The surface this nanobody covers on the bleomycin resistance protein of Actinomycetes is a patch of strands and loops, where aromatic rings lie among charged side chains.

Target sequence: MDEEAIPVLRVADAAAAVRWYARLGFAAQWEHRFEPGLPAFVEVARGRVRLFLSEHAGDARPDTLVYLRVTDVDAVAAEFGVRVGEVPWAREVELRDPDGNRLRVGTPSG

Starting nanobody: EVQLVESGGGLVKPGGSLRLSCAASGFKGRFIGEAWFRQAPGKEREFVSAIWITGSTYYADSVKGRFTISRDNAKNSLYLQMNSLRAEDTAVYYCARDEATKDSGILTNVAYWGQGTLVTVSS

A model of the two together, with the target as the first chain:
């Protein structure tokens, strides 16, 4: 058994969120809805990194922060048209998804 | 072999209570959620309640405040506490479960169903 942690992010529209996270390199692995009209629940993945995107009001709160460590933050910065910031240990960008969730994406300086 | 086995159905007077159980066995995939559905004679199956992997719950309007869904993860069992039962609640109740067991597709509906347990609410 491989242990993992999977953040759950609150989204208003899972389909729209999947498209946004695709720009950050995530691909939908499965979508779930018990009945038409009920909230959707989706897993997206980028390599070994997984996120749940939930339309369920009770699952998570807006403004959740996830730090994403990646090998090439410059590619992310180029995709989103943002500048890379520097801290002593990393080069980083901060993104907000359409629902206000925060992705701080960094490449360690070495 | 995977199984969902409902129990706890029976005959009850209006205003009474029943507790349904659904025991899951043999499942090896990643749990996403479980739900209760019901089908009254001559009617289409309808959604009753659901619980997700995160613990969040949802209820059909017709049962809000009267029914409570819960799960015992150690026993791999789903429950439905039904209070203030009405004649309109008479139905076969099914538990349903979905798992993330497919790497190649998107699941948009419930993957597994139990055999059902009959609840009769009779004056």
């Amino acid at each position: 058994m491989d242990e993992e942690a999977i953040p759950v992010l609150r989204v208003a529209d899972a389909a729209a969120a999947v498209r946004w996270y695709a720009r950050l390199g995530f691909a939908a692995q499965w979508e779930h809805r018990f009945e038409p009209g009920l909230p959707a629940f989706v897993e997206v993945a980028r390599g070994r990194v997984r996120l749940f995107l939930s339309e369920h009001a009770g699952d998570a709160r807006p403004d959740t922060l996830v730090y994403l460590r990646v090998t090439d933050v410059d590619a992310v910065a180029a995709e989103f048209g943002v500048r890379v910031g520097e801290v002593p240990w990393a080069r980083e960008v901060e993104l907000r998804d359409p629902d206000g969730n925060r992705l701080r994406v960094g490449t360690p300086s070495g | 072999e995977v199984q969902l086995v409902e129990s706890g159905g029976g005959l009850v007077k209006p205003g009474g209570s029943l507790r349904l159980s659904c025991a899951a066995s043999g499942f090896k995939g990643r749990f996403i959620g479980e739900a209760w559905f019901r089908q009254a004679p001559g009617k289409e199956r309808e959604f009753v309640s659901a619980i997700w992997i995160t613990g969040s719950t949802y209820y059909a309007d017709s049962v809000k405040g009267r029914f409570t869904i819960s799960r015992d993860n150690a026993k791999n069992s789903l429950y439905l506490q039904m209070n203030s039962l009405r004649a309109e609640d008479t139905a076969v109740y099914y538990c349903a479960r979905d798992e993330a067991t497919k790497d190649s597709g998107i699941l948009t509906n419930v993957a597994y169903w139990g055999q059902g347990t009959l609840v009769t609410v009779s004056s």

Every verdict on binding comes from a prediction, and the structures too are computed rather than measured. Numbering runs sequentially along each chain, not by an antibody scheme, and residues are the binder's unless marked as the target's. Each variant is built on and compared with the baseline, the best design so far.

## Variant 1

Q: What does p.Glu34Thr + p.Tyr58Ala + p.Gly105Arg do?

A: Predicted binding is about unchanged, so the starting design remains the baseline. In CDR2, Ala58 gives up the tyrosine's packing against target Leu38. Position 34 still only grazes the target, and Arg105 finds no lasting partner. The tyrosine looks dispensable, though the swaps could offset one another.

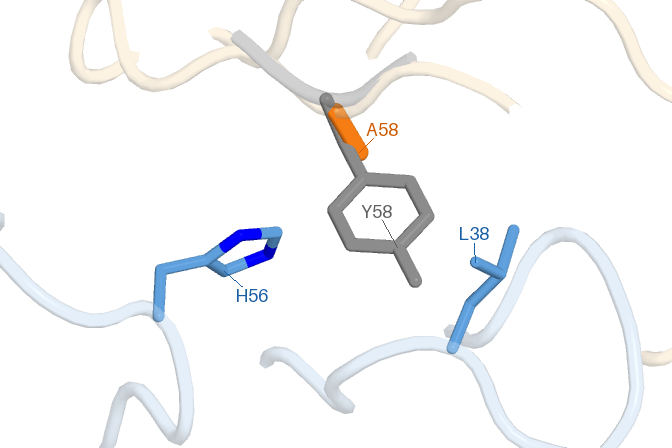
The swap p.Tyr58Ala near target Leu38 and His56, with the old side chain gray, the new one orange and target residues blue. Dashes in these pictures mark polar contacts in a single prediction; the text follows the consensus of the predictions, so the two can differ.

## Variant 2

Q: How does p.Tyr58Arg fare?

A: It is predicted to be helpful and becomes the baseline. Arg58 keeps the contact with target Leu38 and adds target Pro39, perhaps because its long, flexible chain can follow this loop. Meanwhile, Trp52 gains a hydrogen bond to target His32 but leaves target Phe41.

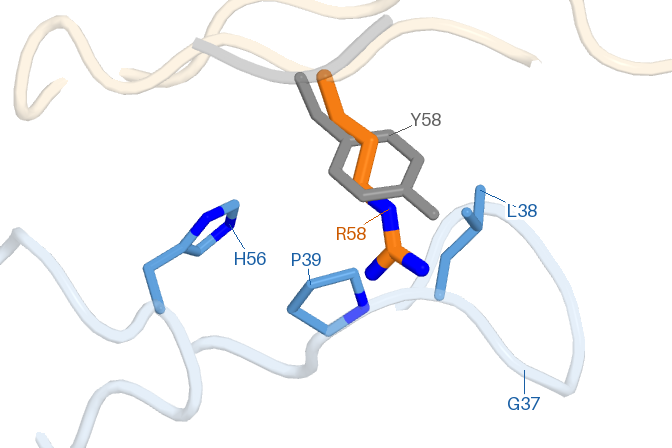
The swap p.Tyr58Arg with target Gly37, Leu38, Pro39 and His56.

## Variant 3

Q: What follows from p.Ala35Trp + p.Trp52Phe + p.Asn109Asp?

A: This variant is far less likely to bind, by the model, and is dropped. In the baseline, Ala35 and Trp52 both rest against target Phe34, while Asn109 skims target Arg33. The variant cannot be placed reliably. A bulky Trp35 might crowd target Phe34, but no single swap can be blamed.

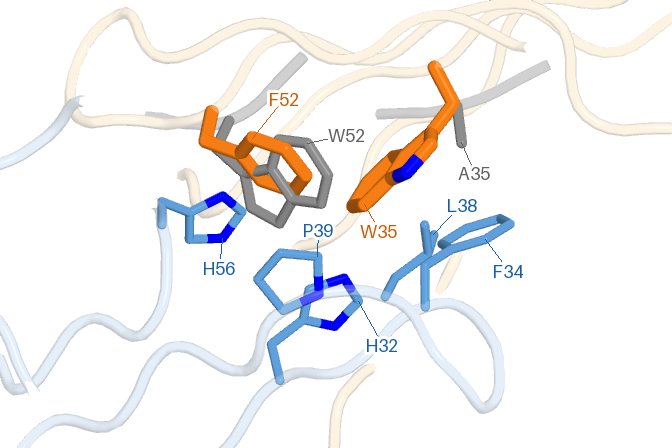
The swaps p.Ala35Trp + p.Trp52Phe near target His32, Phe34 and His56.

## Variant 4

Q: What is the effect of p.Ser56Asp?

A: Predicted binding is sharply reduced, and the baseline stands. Ser56 in CDR2 touches target His56 and hydrogen-bonds to target Asp59. The variant has no trustworthy modelled complex, but a carboxylate facing that aspartate would plausibly be repelled.

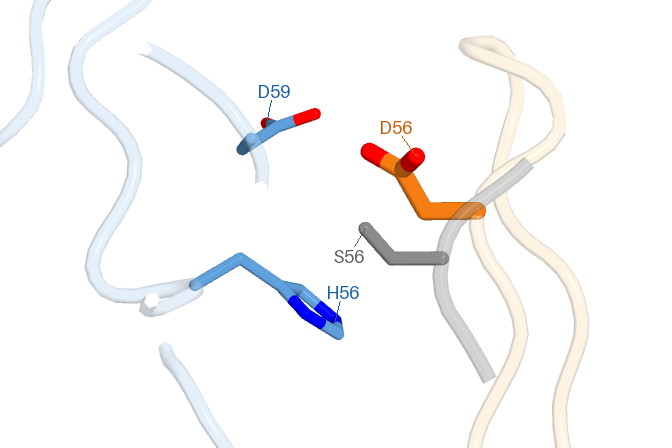
The swap p.Ser56Asp with target His56 and Asp59.

## Variant 5

Q: In CDR3, what does p.Asp98Val do?

A: The calculation favors it, and it is carried forward. Val98 gives up the aspartate's hydrogen bond to target His32 but still packs against target His32 and Phe34. A nonpolar group is probably cheaper to bury against these rings than a charge. Elsewhere, Trp52 trades its bond to target His32 for renewed contact with target Phe41, and Arg58 reaches target His56.

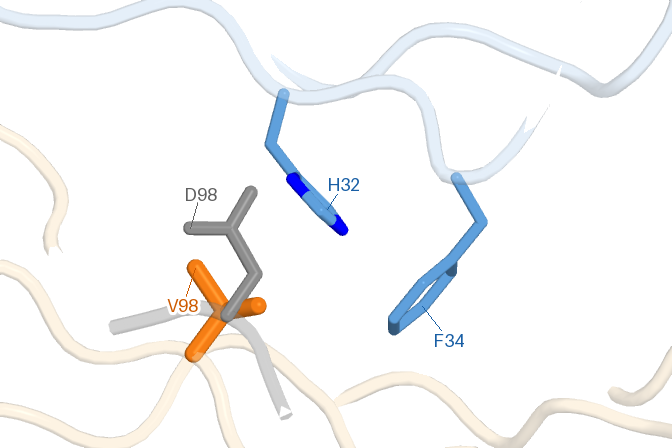
The swap p.Asp98Val with target His32 and Phe34.

## Variant 6

Q: In CDR1, how does p.Glu34Gly fare?

A: It is predicted to be very harmful, so Glu34 stays. Both residues merely brush target Phe34, and the loss of contact between Arg58 and target His56 hardly explains so large a drop. Since threonine is tolerated in variant 1, glycine may loosen the backbone.

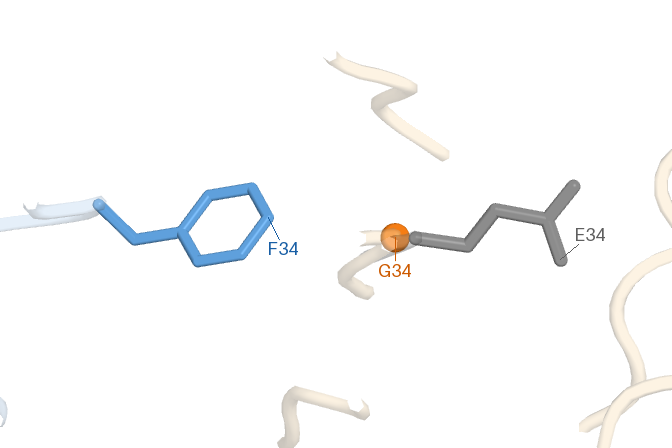
The swap p.Glu34Gly with target Phe34.

## Variant 7

Q: What comes of p.Thr54Leu?

A: The variant is expected to be a weaker binder and is set aside. Leucine keeps the packing against target Phe41 and Asp59 and adds target Val8, but cannot replace threonine's hydrogen bond to target Asp59. Arg58 also leaves target His56. The hydroxyl seems worth more here than extra hydrophobic surface.

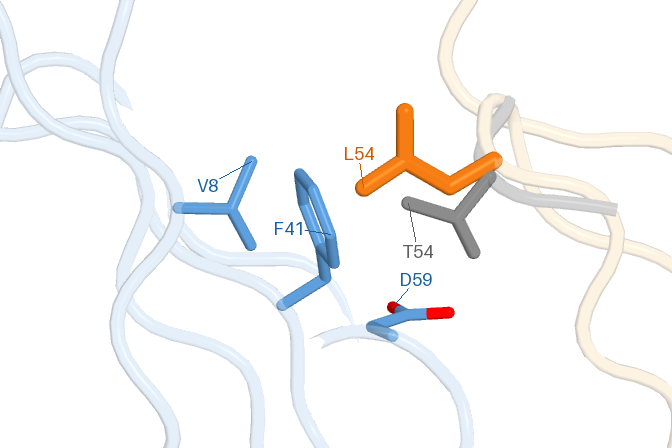
The swap p.Thr54Leu with target Val8, Phe41 and Asp59.

## Variant 8

Q: What does p.Ile53Phe + p.Ala100Val + p.Asn109Pro do?

A: Predicted binding is improved, and all three swaps enter the baseline. Phe53 extends the contact with target Phe41 to target Phe52, while Val100 stays on target Trp30. Pro109 also keeps target Trp30, exchanging a hydrogen bond to the backbone of target Glu31 for packing against target His32. Fuller nonpolar cover of these aromatic strands may explain the gain, though no swap is tested alone. Trp52 also shifts, leaving target Phe41 and hydrogen-bonding to target His56.

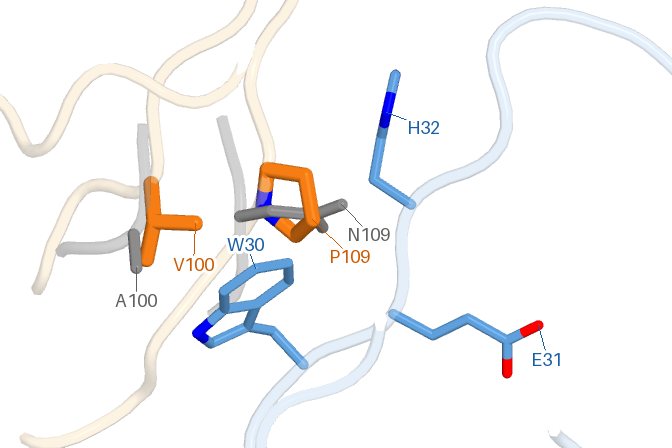
The swaps p.Ala100Val + p.Asn109Pro with target Trp30, Glu31 and His32.

## Variant 9

Q: How does p.Val98Leu compare?

A: It is strongly disfavored by the calculation, and valine stays. Val98 touches target His32 and Phe34, whereas leucine keeps only the histidine. Pro109 also loses target His32, and Trp52 its bond to target His56. The longer side chain probably fits poorly and displaces its neighbours.

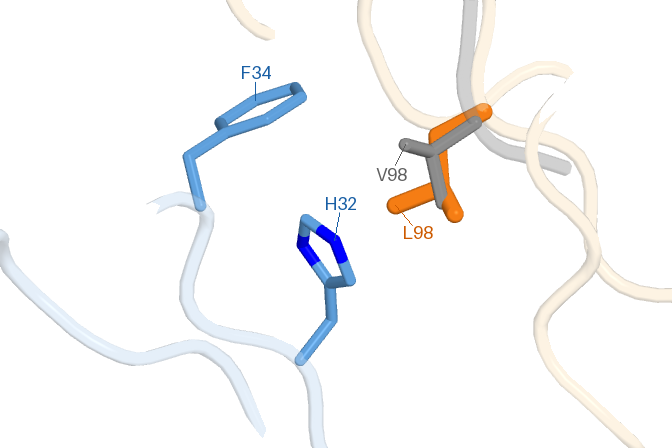
The swap p.Val98Leu with target His32 and Phe34.

## Variant 10

Q: What happens with p.Trp52Asp?

A: A much weaker binder is expected, so the baseline holds. Tryptophan lies against target Phe34 and His56, while the short aspartate scarcely reaches target Phe41 and His56. Nearby Thr54 loses its packing too. Lost bulk and a negative charge near target Asp59 may both contribute.

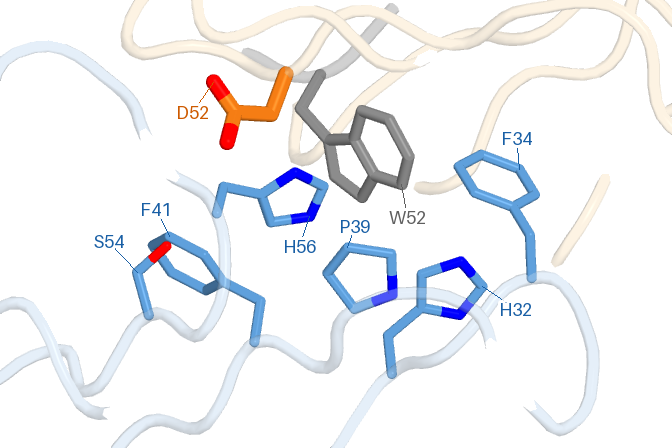
The swap p.Trp52Asp near target His32, Phe34, Phe41 and His56.

## Variant 11

Q: What happens with p.Trp52Arg?

A: By the model, this variant is more likely to bind, and it becomes the baseline. Arg52 retains tryptophan's contacts, including the hydrogen bond to target His56. It adds packing against target His32 and Phe41, and hydrogen bonds to both the backbone and side chain of target His32. Arginine seems to combine enough length to lie among the rings with several hydrogen-bond donors.

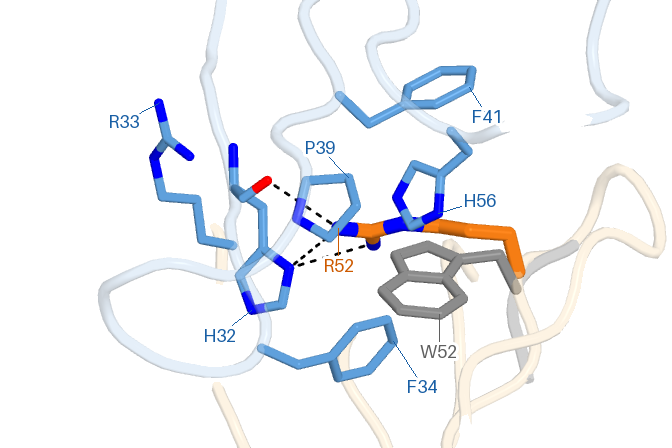
The swap p.Trp52Arg near target His32, Phe34, Phe41 and His56.

## Variant 12

Q: What results from p.Gly33Trp + p.Arg58Tyr + p.Val98Ile?

A: The combination is predicted to be very harmful and is discarded. Trp33 gains packing against target His32 and Phe34, Tyr58 adds target His56, and Ile98 keeps valine's partners. However, Arg52 abandons its hydrogen bonds to target His32 for a salt bridge with target Asp59, and Arg30 loses its salt bridge to target Glu43. Added bulk may disturb these polar contacts, but each swap's share is unknown.

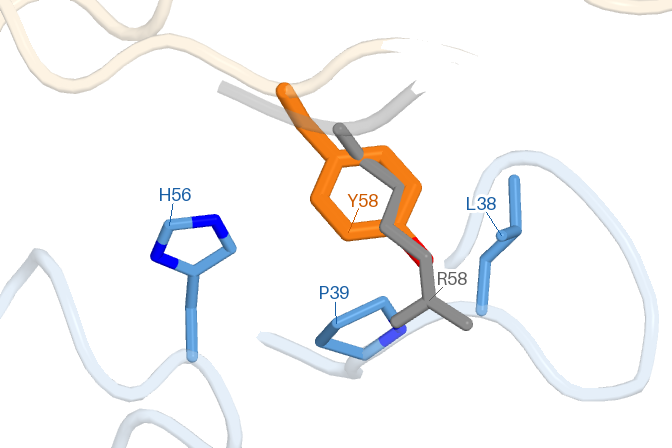
The swap p.Arg58Tyr with target Leu38, Pro39 and His56.

## Variant 13

Q: How does p.Glu34Asp + p.Arg52Met + p.Thr108Val fare?

A: The calculation heavily disfavors it, and no swap is kept. The model finds no convincing arrangement of the two chains. In the baseline, Glu34 and Thr108 make little or no target contact, so methionine's inability to replace the hydrogen bonds of Arg52 is a plausible but unproven cause.

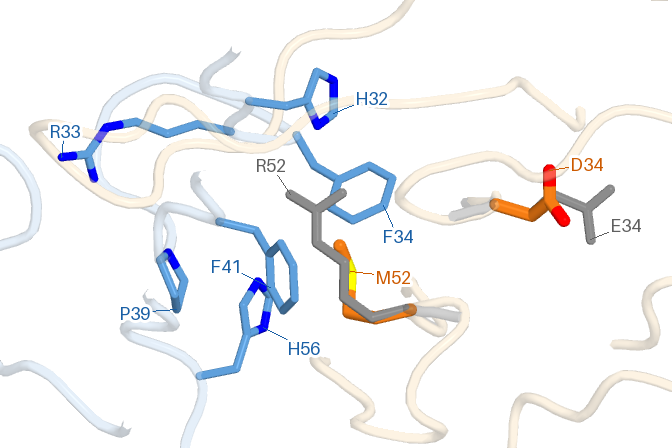
The swaps p.Glu34Asp + p.Arg52Met, overlaid on the baseline's pose, near target His32, Phe34 and His56.

## Variant 14

Q: What does p.Ala111Asp do?

A: Predicted binding is greatly reduced, and alanine stays. Ala111 in CDR3 has no stable target contact and the variant cannot be placed with confidence, so contacts offer no explanation. A new charge might upset the loop's own shape.

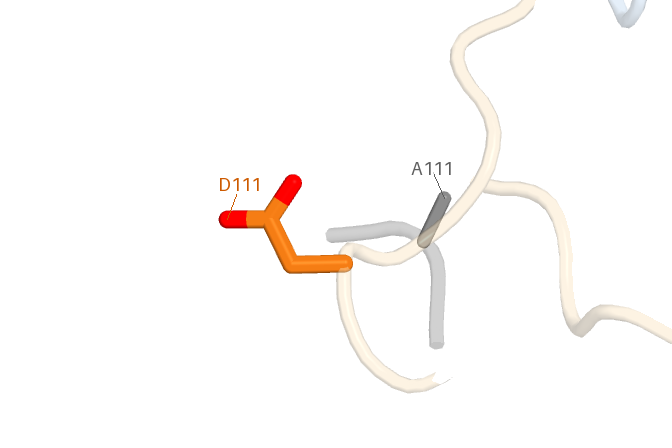
The swap p.Ala111Asp, overlaid on the baseline's pose, with no target residue close enough to draw.

## Variant 15

Q: What does p.Thr101Ile do?

A: It is predicted to be harmless, but brings no clear gain and is not adopted. Neither side chain at this CDR3 position steadily engages the target.

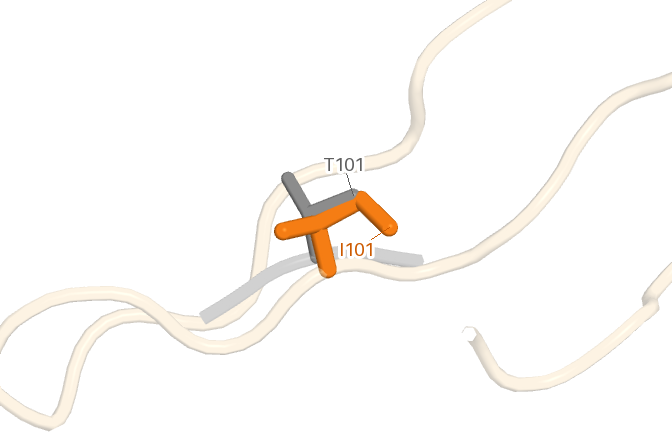
The swap p.Thr101Ile, with no target residue close enough to draw.

## Variant 16

Q: What is the effect of p.Ala50Ser?

A: Predicted binding is essentially unchanged, and the baseline keeps Ala50. Both small residues sit against target Phe34. Ser56 gains a hydrogen bond to the backbone of target Asp59, without evident benefit.

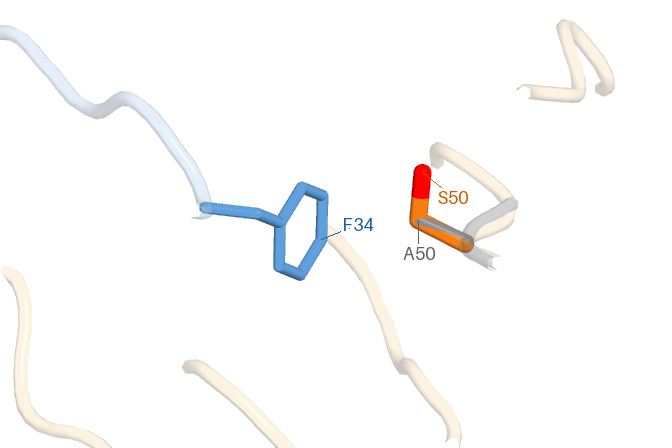
The swap p.Ala50Ser with target Phe34.

## Variant 17

Q: How does p.Arg52Glu compare?

A: The variant is expected to be a far weaker binder, so arginine stays. Glutamate still touches target Phe34 and His56, but loses all of arginine's hydrogen bonds and its packing against target His32 and Phe41. Together with variant 10, this suggests that the site suits a long donor and disfavors an acid.

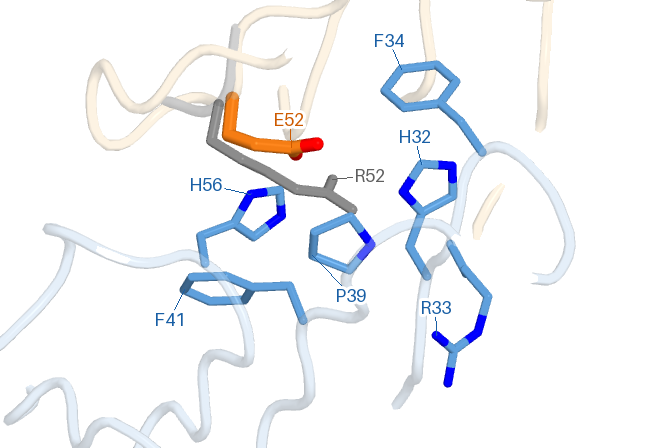
The swap p.Arg52Glu near target His32, Phe34, Phe41 and His56.

## What the target wants

The best design is variant 11, which differs from the start by p.Trp52Arg + p.Ile53Phe + p.Tyr58Arg + p.Asp98Val + p.Ala100Val + p.Asn109Pro. Its predicted binding is greatly improved, and its interface is modelled with confidence.

Final sequence: EVQLVESGGGLVKPGGSLRLSCAASGFKGRFIGEAWFRQAPGKEREFVSAIRFTGSTRYADSVKGRFTISRDNAKNSLYLQMNSLRAEDTAVYYCARVEVTKDSGILTPVAYWGQGTLVTVSS

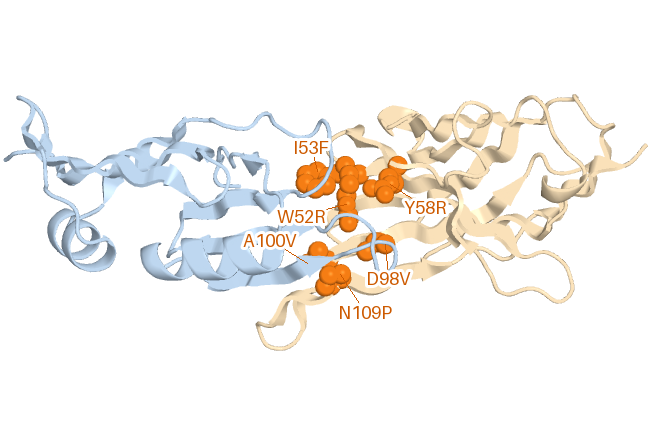
The whole final complex, with the target pale blue, the binder pale orange and side chains that differ from the start as orange spheres.

The predictions favor a CDR2 that combines packing with hydrogen bonding: arginine at 52 among target His32, Phe34, Phe41 and His56, small hydroxyl side chains at 54 and 56 for target Asp59, and arginine at 58 along target Leu38 and Pro39.

Over the aromatic rings they favor closely fitted nonpolar residues: valine at 98 and, as a group, Phe53, Val100 and Pro109. Small residues at 35 and 50 sit against target Phe34, and Arg30 pairs with target Glu43, though that pairing is never tested alone.

The predictions argue against acids at 52, 56 and 111, leucine at 54 or 98, and glycine at 34. Positions 34 and 111 show that even residues with little or no target contact can matter to predicted binding.